The binder covers a surface of the target where a loop rich in asparagine and acidic residues runs between helices bearing aromatic and aliphatic side chains. The target is a response regulatory domain-containing protein from Cytophagales, and the binder is an antibody Fv, numbered sequentially along each chain. All structures and binding effects here are computed estimates, and only experiments could confirm them.

Target: MKILYIEDNNINRLVFETLLSPKAEVACAETGPIGLDLAMKECYEIVVIDLNLNDPEMDGFDVIRTLKDDKYDLRCSSKLYALTSYVGTEWEEKCLEAGFDGFFNKPLDPNKILENHQLND

Starting design: VH: QVQLVQSGGEVKKPGASVKVSCKASGYTSTFSPISWVRQAPGQGLEWMGWINEEDGKTKYAQKVQGRVSMTIDTHTSTANMELRSLRSDDTAVYYCAKRLSYLDVTSENPGEYVWGQGTTVTVSS VL: DVVMTQSPLSLPVTLGQPASISCRSSQSASGYYGKSSFSWFQQRPGQSPRRLIYKISNRLSGVPDRFSGSGSGTDFTLKISRVEAEDVGVYYCMQYSGNTLTFGGGTKVEIK

The two are predicted to dock like this:
């Protein structure tokens, strides 16, 4: 199983990769554009997108909008998750409206990603 | 609607410092950084830097690197830009600006910006 | 650093006639979605700027359809199909690259 993590913070990318690599094939993208390019080239069953990417021109909602654009050719049917420090049902509803399949709160528990995907080992 | 309200104009001497403040008059999400942009008289727009509202991370334009500091006061939701060692060519209108996120708008208009009214800083002897 | 060169610097236009503004970047907007980093801003006299076009060719809400953007690589164009009096102002291209924003020098559109 392949997971793509779009996250601007290098420590967060390292932690995610370290915790998940024994259990899944992990790719990380430092920016939204890099993440979008990776999703074009390979099949990722799971994509986790930090909503705050420290980018004045692209946040996580811009990423999901691009992934959902008819012109964008995903390699497979990916599960798309938002990652945020925000809490509350209004937040989750906005994520679902934007096309996310769900969301996780920071700090991220990598095992929750695998359990939520409902994979049999 | 959301407006960015800036502090009033200032007159400074060369070598002094100036601090310009910028406060949102309503709710905006924190997913997009706040940018500072200046415009000298009769000149174009010049980006100075941005600051991330969530973690305080900054990026400064090379031309002002070393002389500029940007901060966020989370209690007042106020962004501040300080420019030190002022020169006459720092005379400009200083704007704060922020791109609105999906949460901040009711439509599929992801590139909309909100701008402050501008703050005139005059550096003269 | 990225350098954005606009031409012309001044563009007097007769009402109802087309206008065309060019912007050249010293650096490609690079990557598969590099064009998402390129936009056009309008500054009317005495006002703060506003964005007209994002991702090269997408109009923001409330921007008249007489405005269109095009281009690729390092060369971009803003066109106004029929200039109206309210279109007077200075137009700026902008590119985001390398965690920095860069504006062009501006093109002043005037009615002659």
């Amino acid at each position: 199983m392949k997971i793509l993590y779009i996250e601007d913070n290098n420590i967060n990318r390292l932690v995610f990769e370290t915790l998940l690599s024994p259990k899944a094939e992990v790719a990380c993208a430092e920016t939204g554009p890099i993440g979008l390019d990776l999703a074009m080239k390979e099949c990722y069953e799971i994509v986790v997108i930090d909503l705050n990417l420290n980018d004045p021109e692209m946040d996580g909602f811009d990423v999901i909008r691009t992934l959902k654009d008819d012109k964008y050719d995903l390699r497979c049917s990916s599960k798309l998750y938002a990652l945020t420090s925000y809490v509350g049902t209004e937040w989750e509803e906005k994520c679902l409206e934007a096309g996310f399949d769900g969301f996780f709160n920071k700090p991220l528990d990598p095992n929750k990603i695998l359990e939520n995907h409902q994979l049999n080992d | 609607q959301v407006q960015l309200v800036q502090s009033g104009g200032e007159v400074k001497k060369p070598g002094a410092s100036v601090k310009v403040s910028c406060k949102a008059s309503g709710y905006t999400s924190t997913f997009s950084p706040i940018s500072w942009v200046r415009q000298a008289p009769g000149q174009g727009l010049e980006w100075m830097g941005w600051i991330n509202e969530e973690d305080g991370k900054t990026k400064y334009a090379q031309k002002v690197q070393g002389r500029v500091s940007m901060t966020i006061d989370t209690h007042t939701s106020t962004a501040n830009m300080e420019l030190r060692s002022l020169r006459s060519d720092d005379t400009a209108v200083y704007y704060c600006a922020k791109r609105l996120s999906y949460l901040d708008v009711t439509s599929e208009n992801p590139g909309e910006y909100v701008w402050g009214q501008g703050t005139t800083v005059t550096v003269s002897s | 650093d990225v350098v954005m060169t606009q031409s012309p610097l001044s563009l007097p236009v007769t009402l109802g006639q087309p206008a065309s503004i060019s912007c050249r970047s010293s650096q490609s907007a690079s990557g598969y979605y590099g064009k998402s980093s390129f936009s056009w801003f309008q500054q009317r006299p005495g006002q703060s700027p506003r964005r007209l076009i994002y991702k090269i060719s997408n109009r923001l809400s409330g921007v008249p359809d007489r405005f269109s953007g095009s281009g690729s690589g390092t060369d971009f164009t803003l066109k106004i199909s029929r200039v109206e009096a309210e279109d007077v102002g200075v137009y700026y291209c902008m590119q985001y690259s390398g965690n920095t924003l860069t504006f062009g020098g501006g093109t002043k559109v005037e009615i002659k």

Each trial mutates the best design so far and is compared with it. Binder residues are labelled heavy or light.

Following heavy Phe31Ser + Pro33Lys, the complex shows impaired predicted binding. In CDR-H1, heavy Phe31 lies against target Leu51, Asn52, Asp59, Phe61, Tyr86 and Trp91, whereas serine reaches only Asn52. The lysine adds hydrogen bonds to the target loop, but heavy Thr30 loses its own. The new polar contacts probably cannot repay the loss of a buried ring.

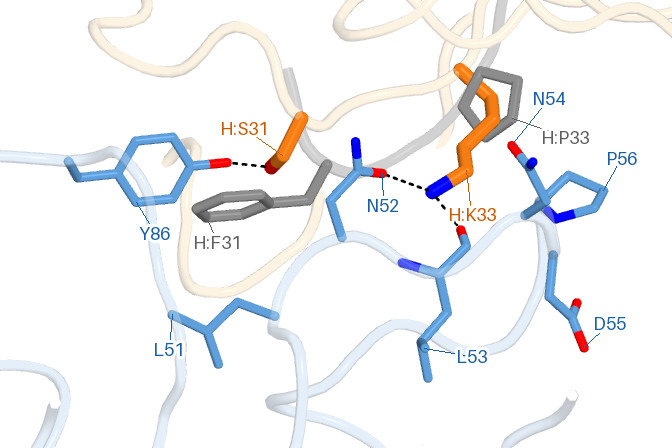
Heavy Phe31Ser + Pro33Lys beside target Leu51 to Pro56 and Tyr86, with old side chains gray, new ones orange and target residues blue. Only one of the repeated predictions is pictured each time, with dashes for its possible hydrogen bonds; a bond that most other predictions lack is treated as absent in the text.

The heavy Asp55Lys + heavy Leu103Ile + light Tyr32Val variant's predicted engagement with the target remains steady. Heavy Lys55 in CDR-H2 gains salt bridges to target Asp8 and Asp50, but nearby target Lys106 may repel it. Heavy Ile103 keeps the leucine's contacts, while light Val32 trades target Met40 and Tyr72 for Asp37.

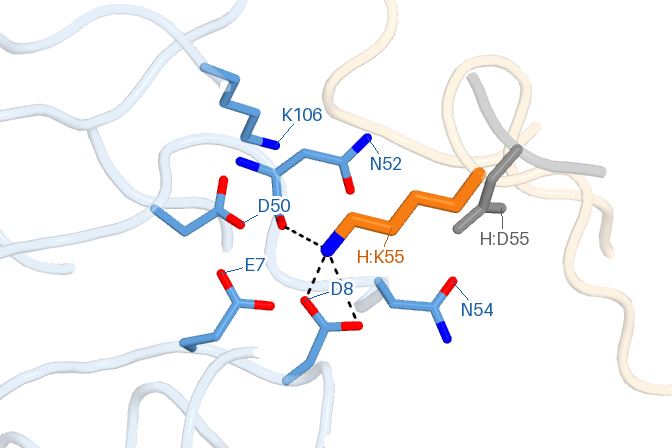
Heavy Asp55Lys near target Asp8, Asp50, Asn52 and Lys106.

If heavy Lys57Val + light Lys55Ser is introduced, the computed verdict for binding is improvement, and both mutations are carried forward. Both lysines only graze the target. Heavy Val57 settles against target Asn54, light Ser55 makes no lasting contact, and heavy Asp55 gains hydrogen bonds to target Asn52 and Asn54. Other hydrogen bonds disappear, so the contacts only partly explain the gain.

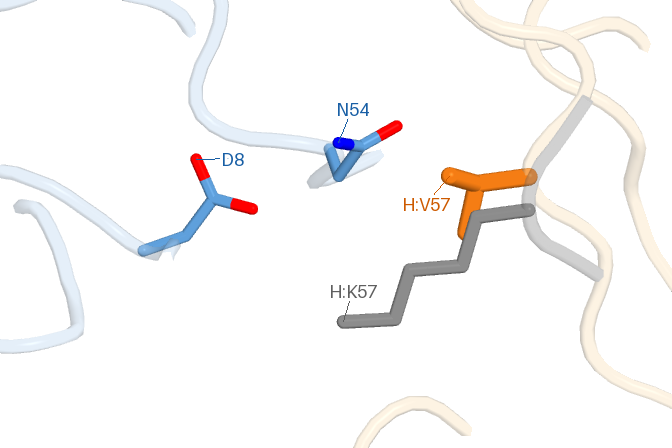
Heavy Lys57Val with target Asp8 and Asn54.

By the model's reckoning, heavy Glu54Phe + heavy Tyr113Trp + light Ser36Phe binds about as well as the best design so far. Heavy Phe54 gives up a hydrogen bond to target Asn52 and reaches Tyr86, while heavy Trp113 still bonds to target Glu57. Light Phe36 meets target Leu36, Met58 and Thr66, yet the added contact brings no net gain.

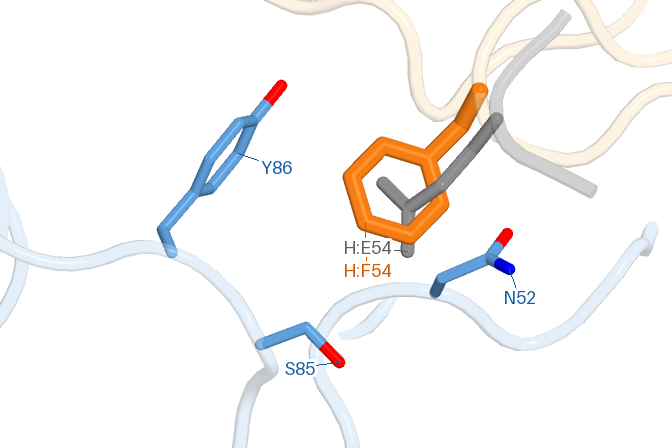
Heavy Glu54Phe with target Asn52, Ser85 and Tyr86.

The predicted binding verdict for heavy Ser29Lys + Phe31Gln + Trp50Thr is a decline. Heavy Gln31 touches only target Tyr86 and Trp91, and heavy Thr50 loses the tryptophan's hold on target Asn54 and Pro56. Heavy Lys29 stays peripheral. Removing the aromatic rings is the likely cost, though their shares cannot be separated.

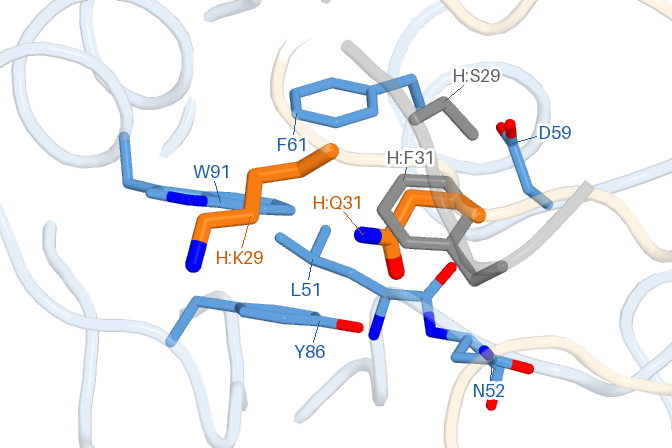
Heavy Phe31Gln and Ser29Lys near target Asn52, Phe61, Tyr86 and Trp91.

From what the model says, heavy Asp55Ser + Ser101Gln + Pro110Asn greatly diminishes binding. Heavy Ser55 keeps the hydrogen bond to target Asn54 but not Asn52. In CDR-H3, heavy Gln101 bonds to target Asp59 and Asp62, heavy Asn110 still touches target Arg65, and heavy Tyr102 leaves target Phe61. These contacts hardly explain so large a drop; a disturbed loop shape is one possibility.

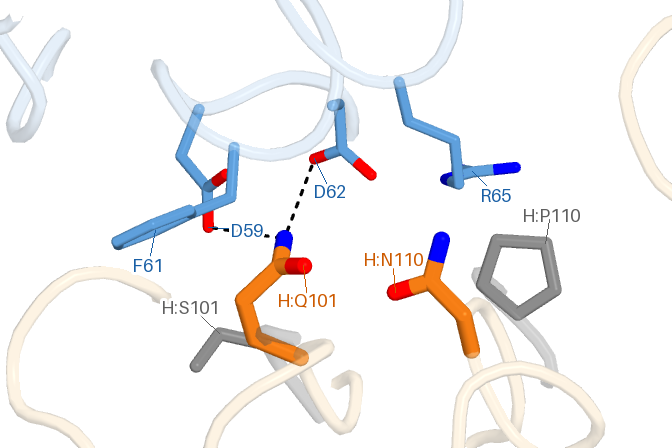
Heavy Ser101Gln and Pro110Asn with target Asp59, Phe61, Asp62 and Arg65.

Following heavy Arg99Asp + Tyr102Trp, the complex shows severely impaired predicted binding. The variant cannot be placed reliably, so its contacts are unknown. Heavy Arg99 normally forms a salt bridge with target Asp62, rests against Glu57 and bonds to the Pro56 backbone. An aspartate there would plausibly be repelled, and the bulkier tryptophan may also contribute.

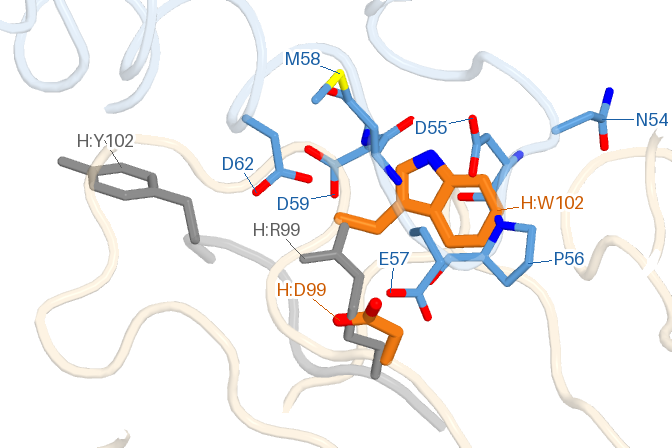
Heavy Tyr102Trp and Arg99Asp, laid onto the earlier design's pose, near target Pro56, Glu57, Asp59 and Asp62.

The heavy Leu103Ala + light Tyr32Gly variant's modelled engagement holds level. Heavy Ala103 still touches target Phe61 and Trp91 and makes a backbone hydrogen bond with Lys94, while light Gly32 loses its bond to target Asp37. Neither large side chain seems essential, although a new salt bridge from heavy Glu54 to target Lys106 may compensate.

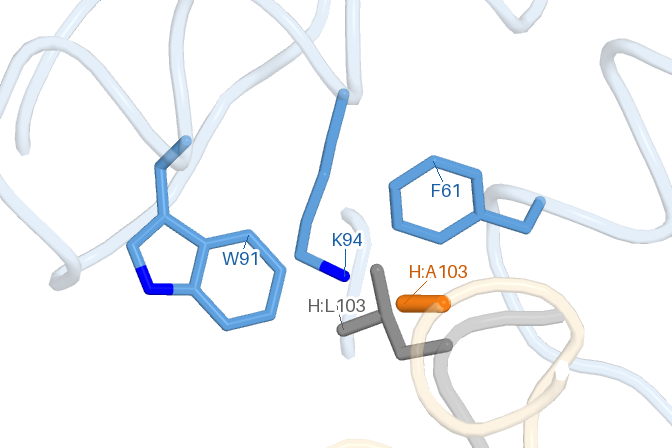
Heavy Leu103Ala with target Phe61, Trp91 and Lys94.

If heavy Val57Asn + Arg99Ile + Tyr102Phe is introduced, the computed verdict is a large impairment. Heavy Ile99 still meets target Glu57 but loses the Asp62 salt bridge and the Pro56 hydrogen bond. Heavy Asn57 loosens from target Asn54, while heavy Phe102 keeps target Phe61 and Ala98 and adds Glu97. Losing a positive charge beside this acidic patch is again the likeliest cause.

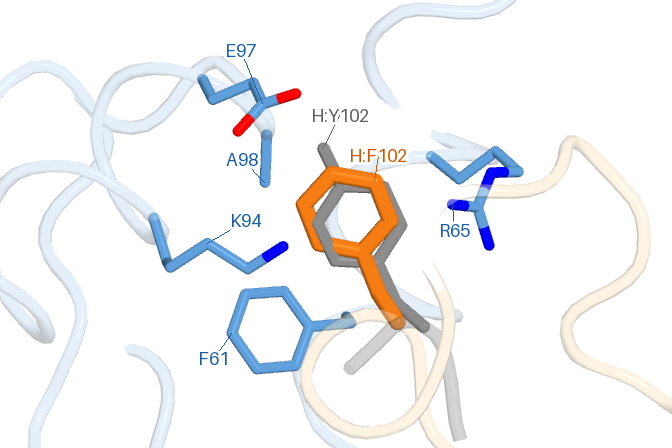
Heavy Tyr102Phe with target Phe61, Glu97 and Ala98.

By the model's reckoning, heavy Ser32Ile + light Tyr33Phe + light Ser36Phe is a stronger binder than the best design so far, and replaces it. Heavy Ile32 fills in against target Pro56 and Asp59. In CDR-L1, light Phe33 extends from target Pro33 across Leu36, Asp37, Met40, Thr66 and Tyr72, while light Phe36 covers target Leu36, Met58 and Thr66. Burying this largely nonpolar surface probably helps, though light Ser36Phe gave no net gain in its earlier combination.

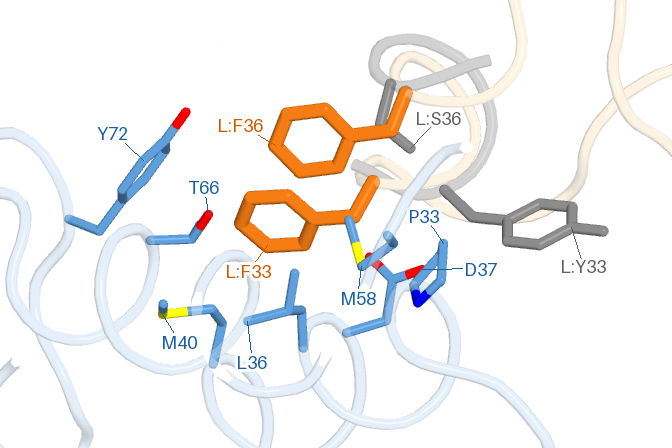
Light Tyr33Phe and Ser36Phe with target Pro33, Leu36, Met40, Met58, Thr66 and Tyr72.

The predicted binding verdict for light Lys35Asn + Tyr96Arg is steady. Light Arg96 in CDR-L3 gains a salt bridge to target Asp55 but leaves Pro56, and light Asn35 drops the hydrogen bond to target Tyr72. Gains and losses appear to cancel.

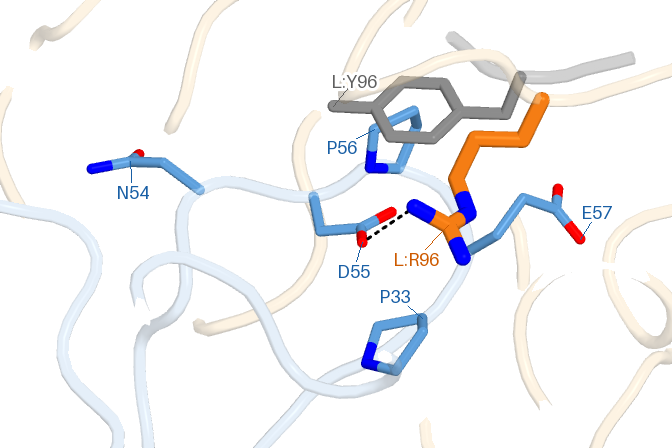
Light Tyr96Arg with target Pro33, Asp55, Pro56 and Glu57.

From what the model says, heavy Tyr102Phe + heavy Leu103Phe + light Ser30Leu likely has little effect on binding. Heavy Phe102 keeps target Arg65 and exchanges Asp62 for Phe61 and Ala98. Heavy Phe103 meets the same partners as leucine, and light Leu30 only brushes target Asp37. This tolerance suggests that heavy Tyr102Phe was not behind the earlier drop.

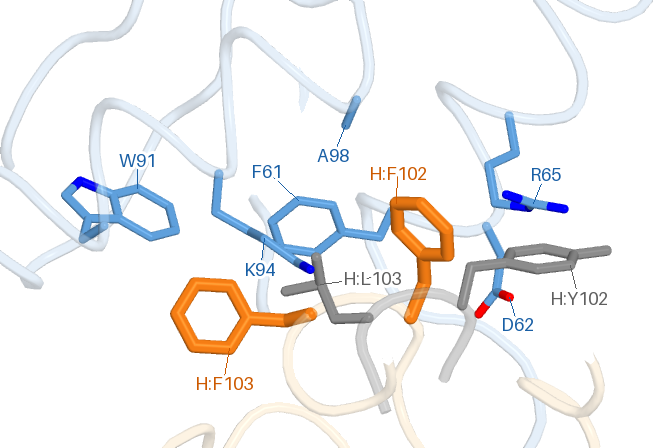
Heavy Leu103Phe and Tyr102Phe with target Phe61, Arg65, Trp91, Lys94 and Ala98.

Following heavy Phe31Trp + heavy Asp55Gly + light Gly31Ser, the complex shows essentially unchanged predicted binding. Heavy Trp31 keeps most of the phenylalanine's partners, losing target Leu51 but hydrogen bonding to Asp59, so the site seems to accept either ring. Heavy Gly55 gives up the bonds to target Asn52 and Asn54, while light Ser31 gains one to target Asp37.

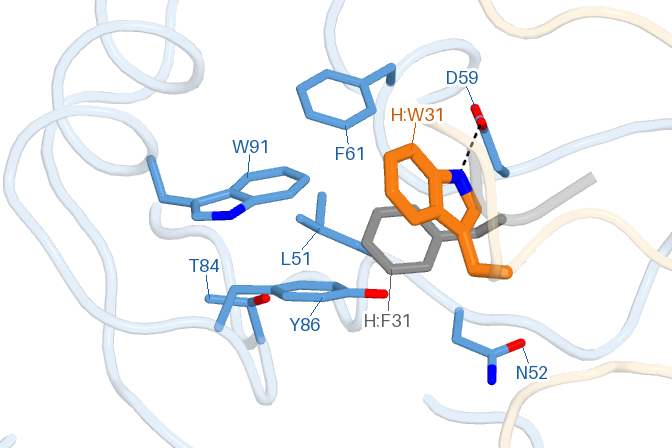
Heavy Phe31Trp with target Leu51, Asp59, Phe61, Tyr86 and Trp91.

The heavy Glu54Phe + heavy Arg99Lys + light Tyr96Ser variant's predicted engagement intensifies, and all three mutations are carried forward. Heavy Phe54 lies against target Asn52 and Tyr86 without the glutamate's hydrogen bonds. Heavy Lys99 preserves the salt bridge to target Asp62 despite losing the Pro56 bond, and light Ser96 largely withdraws from the target loop. Since these sites mostly shed contacts, the gain may come from resettling: heavy Thr28 reaches target Lys94, heavy Ser29 bonds to target Asp59, and heavy Tyr102 regains target Phe61.

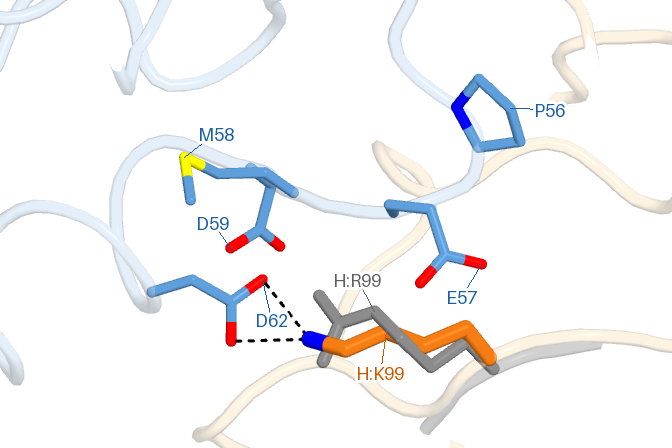
Heavy Arg99Lys with target Pro56, Glu57, Asp59 and Asp62.

If light Phe33Ile + Phe36Tyr is introduced, the computed verdict is no real change. Light Ile33 covers less, touching target Pro33 and Ile34 while keeping the backbone bond to Asp37. Light Tyr36 retains the ring's contacts and hydrogen bonds to target Thr66. Light Tyr32 now reaches target Pro33 and Leu36, perhaps making up the difference.

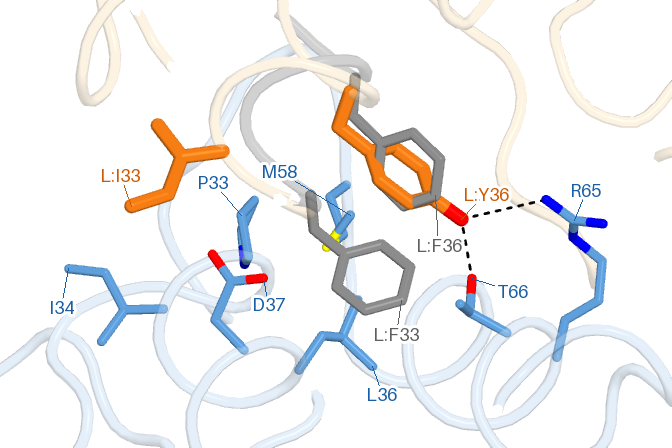
Light Phe33Ile and Phe36Tyr with target Pro33, Ile34, Leu36, Met58 and Thr66.

The best design overall carries heavy Ser32Ile + Glu54Phe + Lys57Val + Arg99Lys and light Tyr33Phe + Ser36Phe + Lys55Ser + Tyr96Ser. It is predicted to bind far better than the start, with a confidently modelled interface.

Final design: VH: QVQLVQSGGEVKKPGASVKVSCKASGYTSTFIPISWVRQAPGQGLEWMGWINEFDGVTKYAQKVQGRVSMTIDTHTSTANMELRSLRSDDTAVYYCAKKLSYLDVTSENPGEYVWGQGTTVTVSS VL: DVVMTQSPLSLPVTLGQPASISCRSSQSASGYFGKFSFSWFQQRPGQSPRRLIYSISNRLSGVPDRFSGSGSGTDFTLKISRVEAEDVGVYYCMQSSGNTLTFGGGTKVEIK

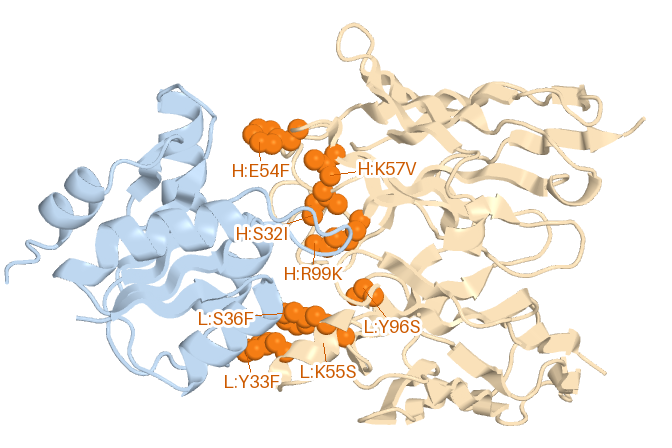
The final complex, with the target pale blue, the binder pale orange and side chains that differ from the start as orange spheres.

For this target, the predictions favor a positive charge at heavy 99, facing target Glu57 and Asp62, and an aromatic ring at heavy 31, against target Phe61 and Tyr86. They also favor nonpolar or aromatic side chains at light 33 and 36, over the patch around target Pro33, Leu36 and Met58. The target's central loop is best covered by heavy Ile32, Pro33, Trp50, Phe54 and Val57, with hydrogen bonds from heavy Asn52 and a salt bridge from light Arg51 to target Glu57. Heavy 103 and light 32 tolerate varied sizes.

The changes to avoid are an acidic or neutral residue at heavy 99, a polar replacement for the ring at heavy 31, and the combination heavy Asp55Ser + Ser101Gln + Pro110Asn. Extra salt bridges or hydrogen bonds do not reliably improve predicted binding. Because every trial combines mutations, these preferences for individual positions remain inferences.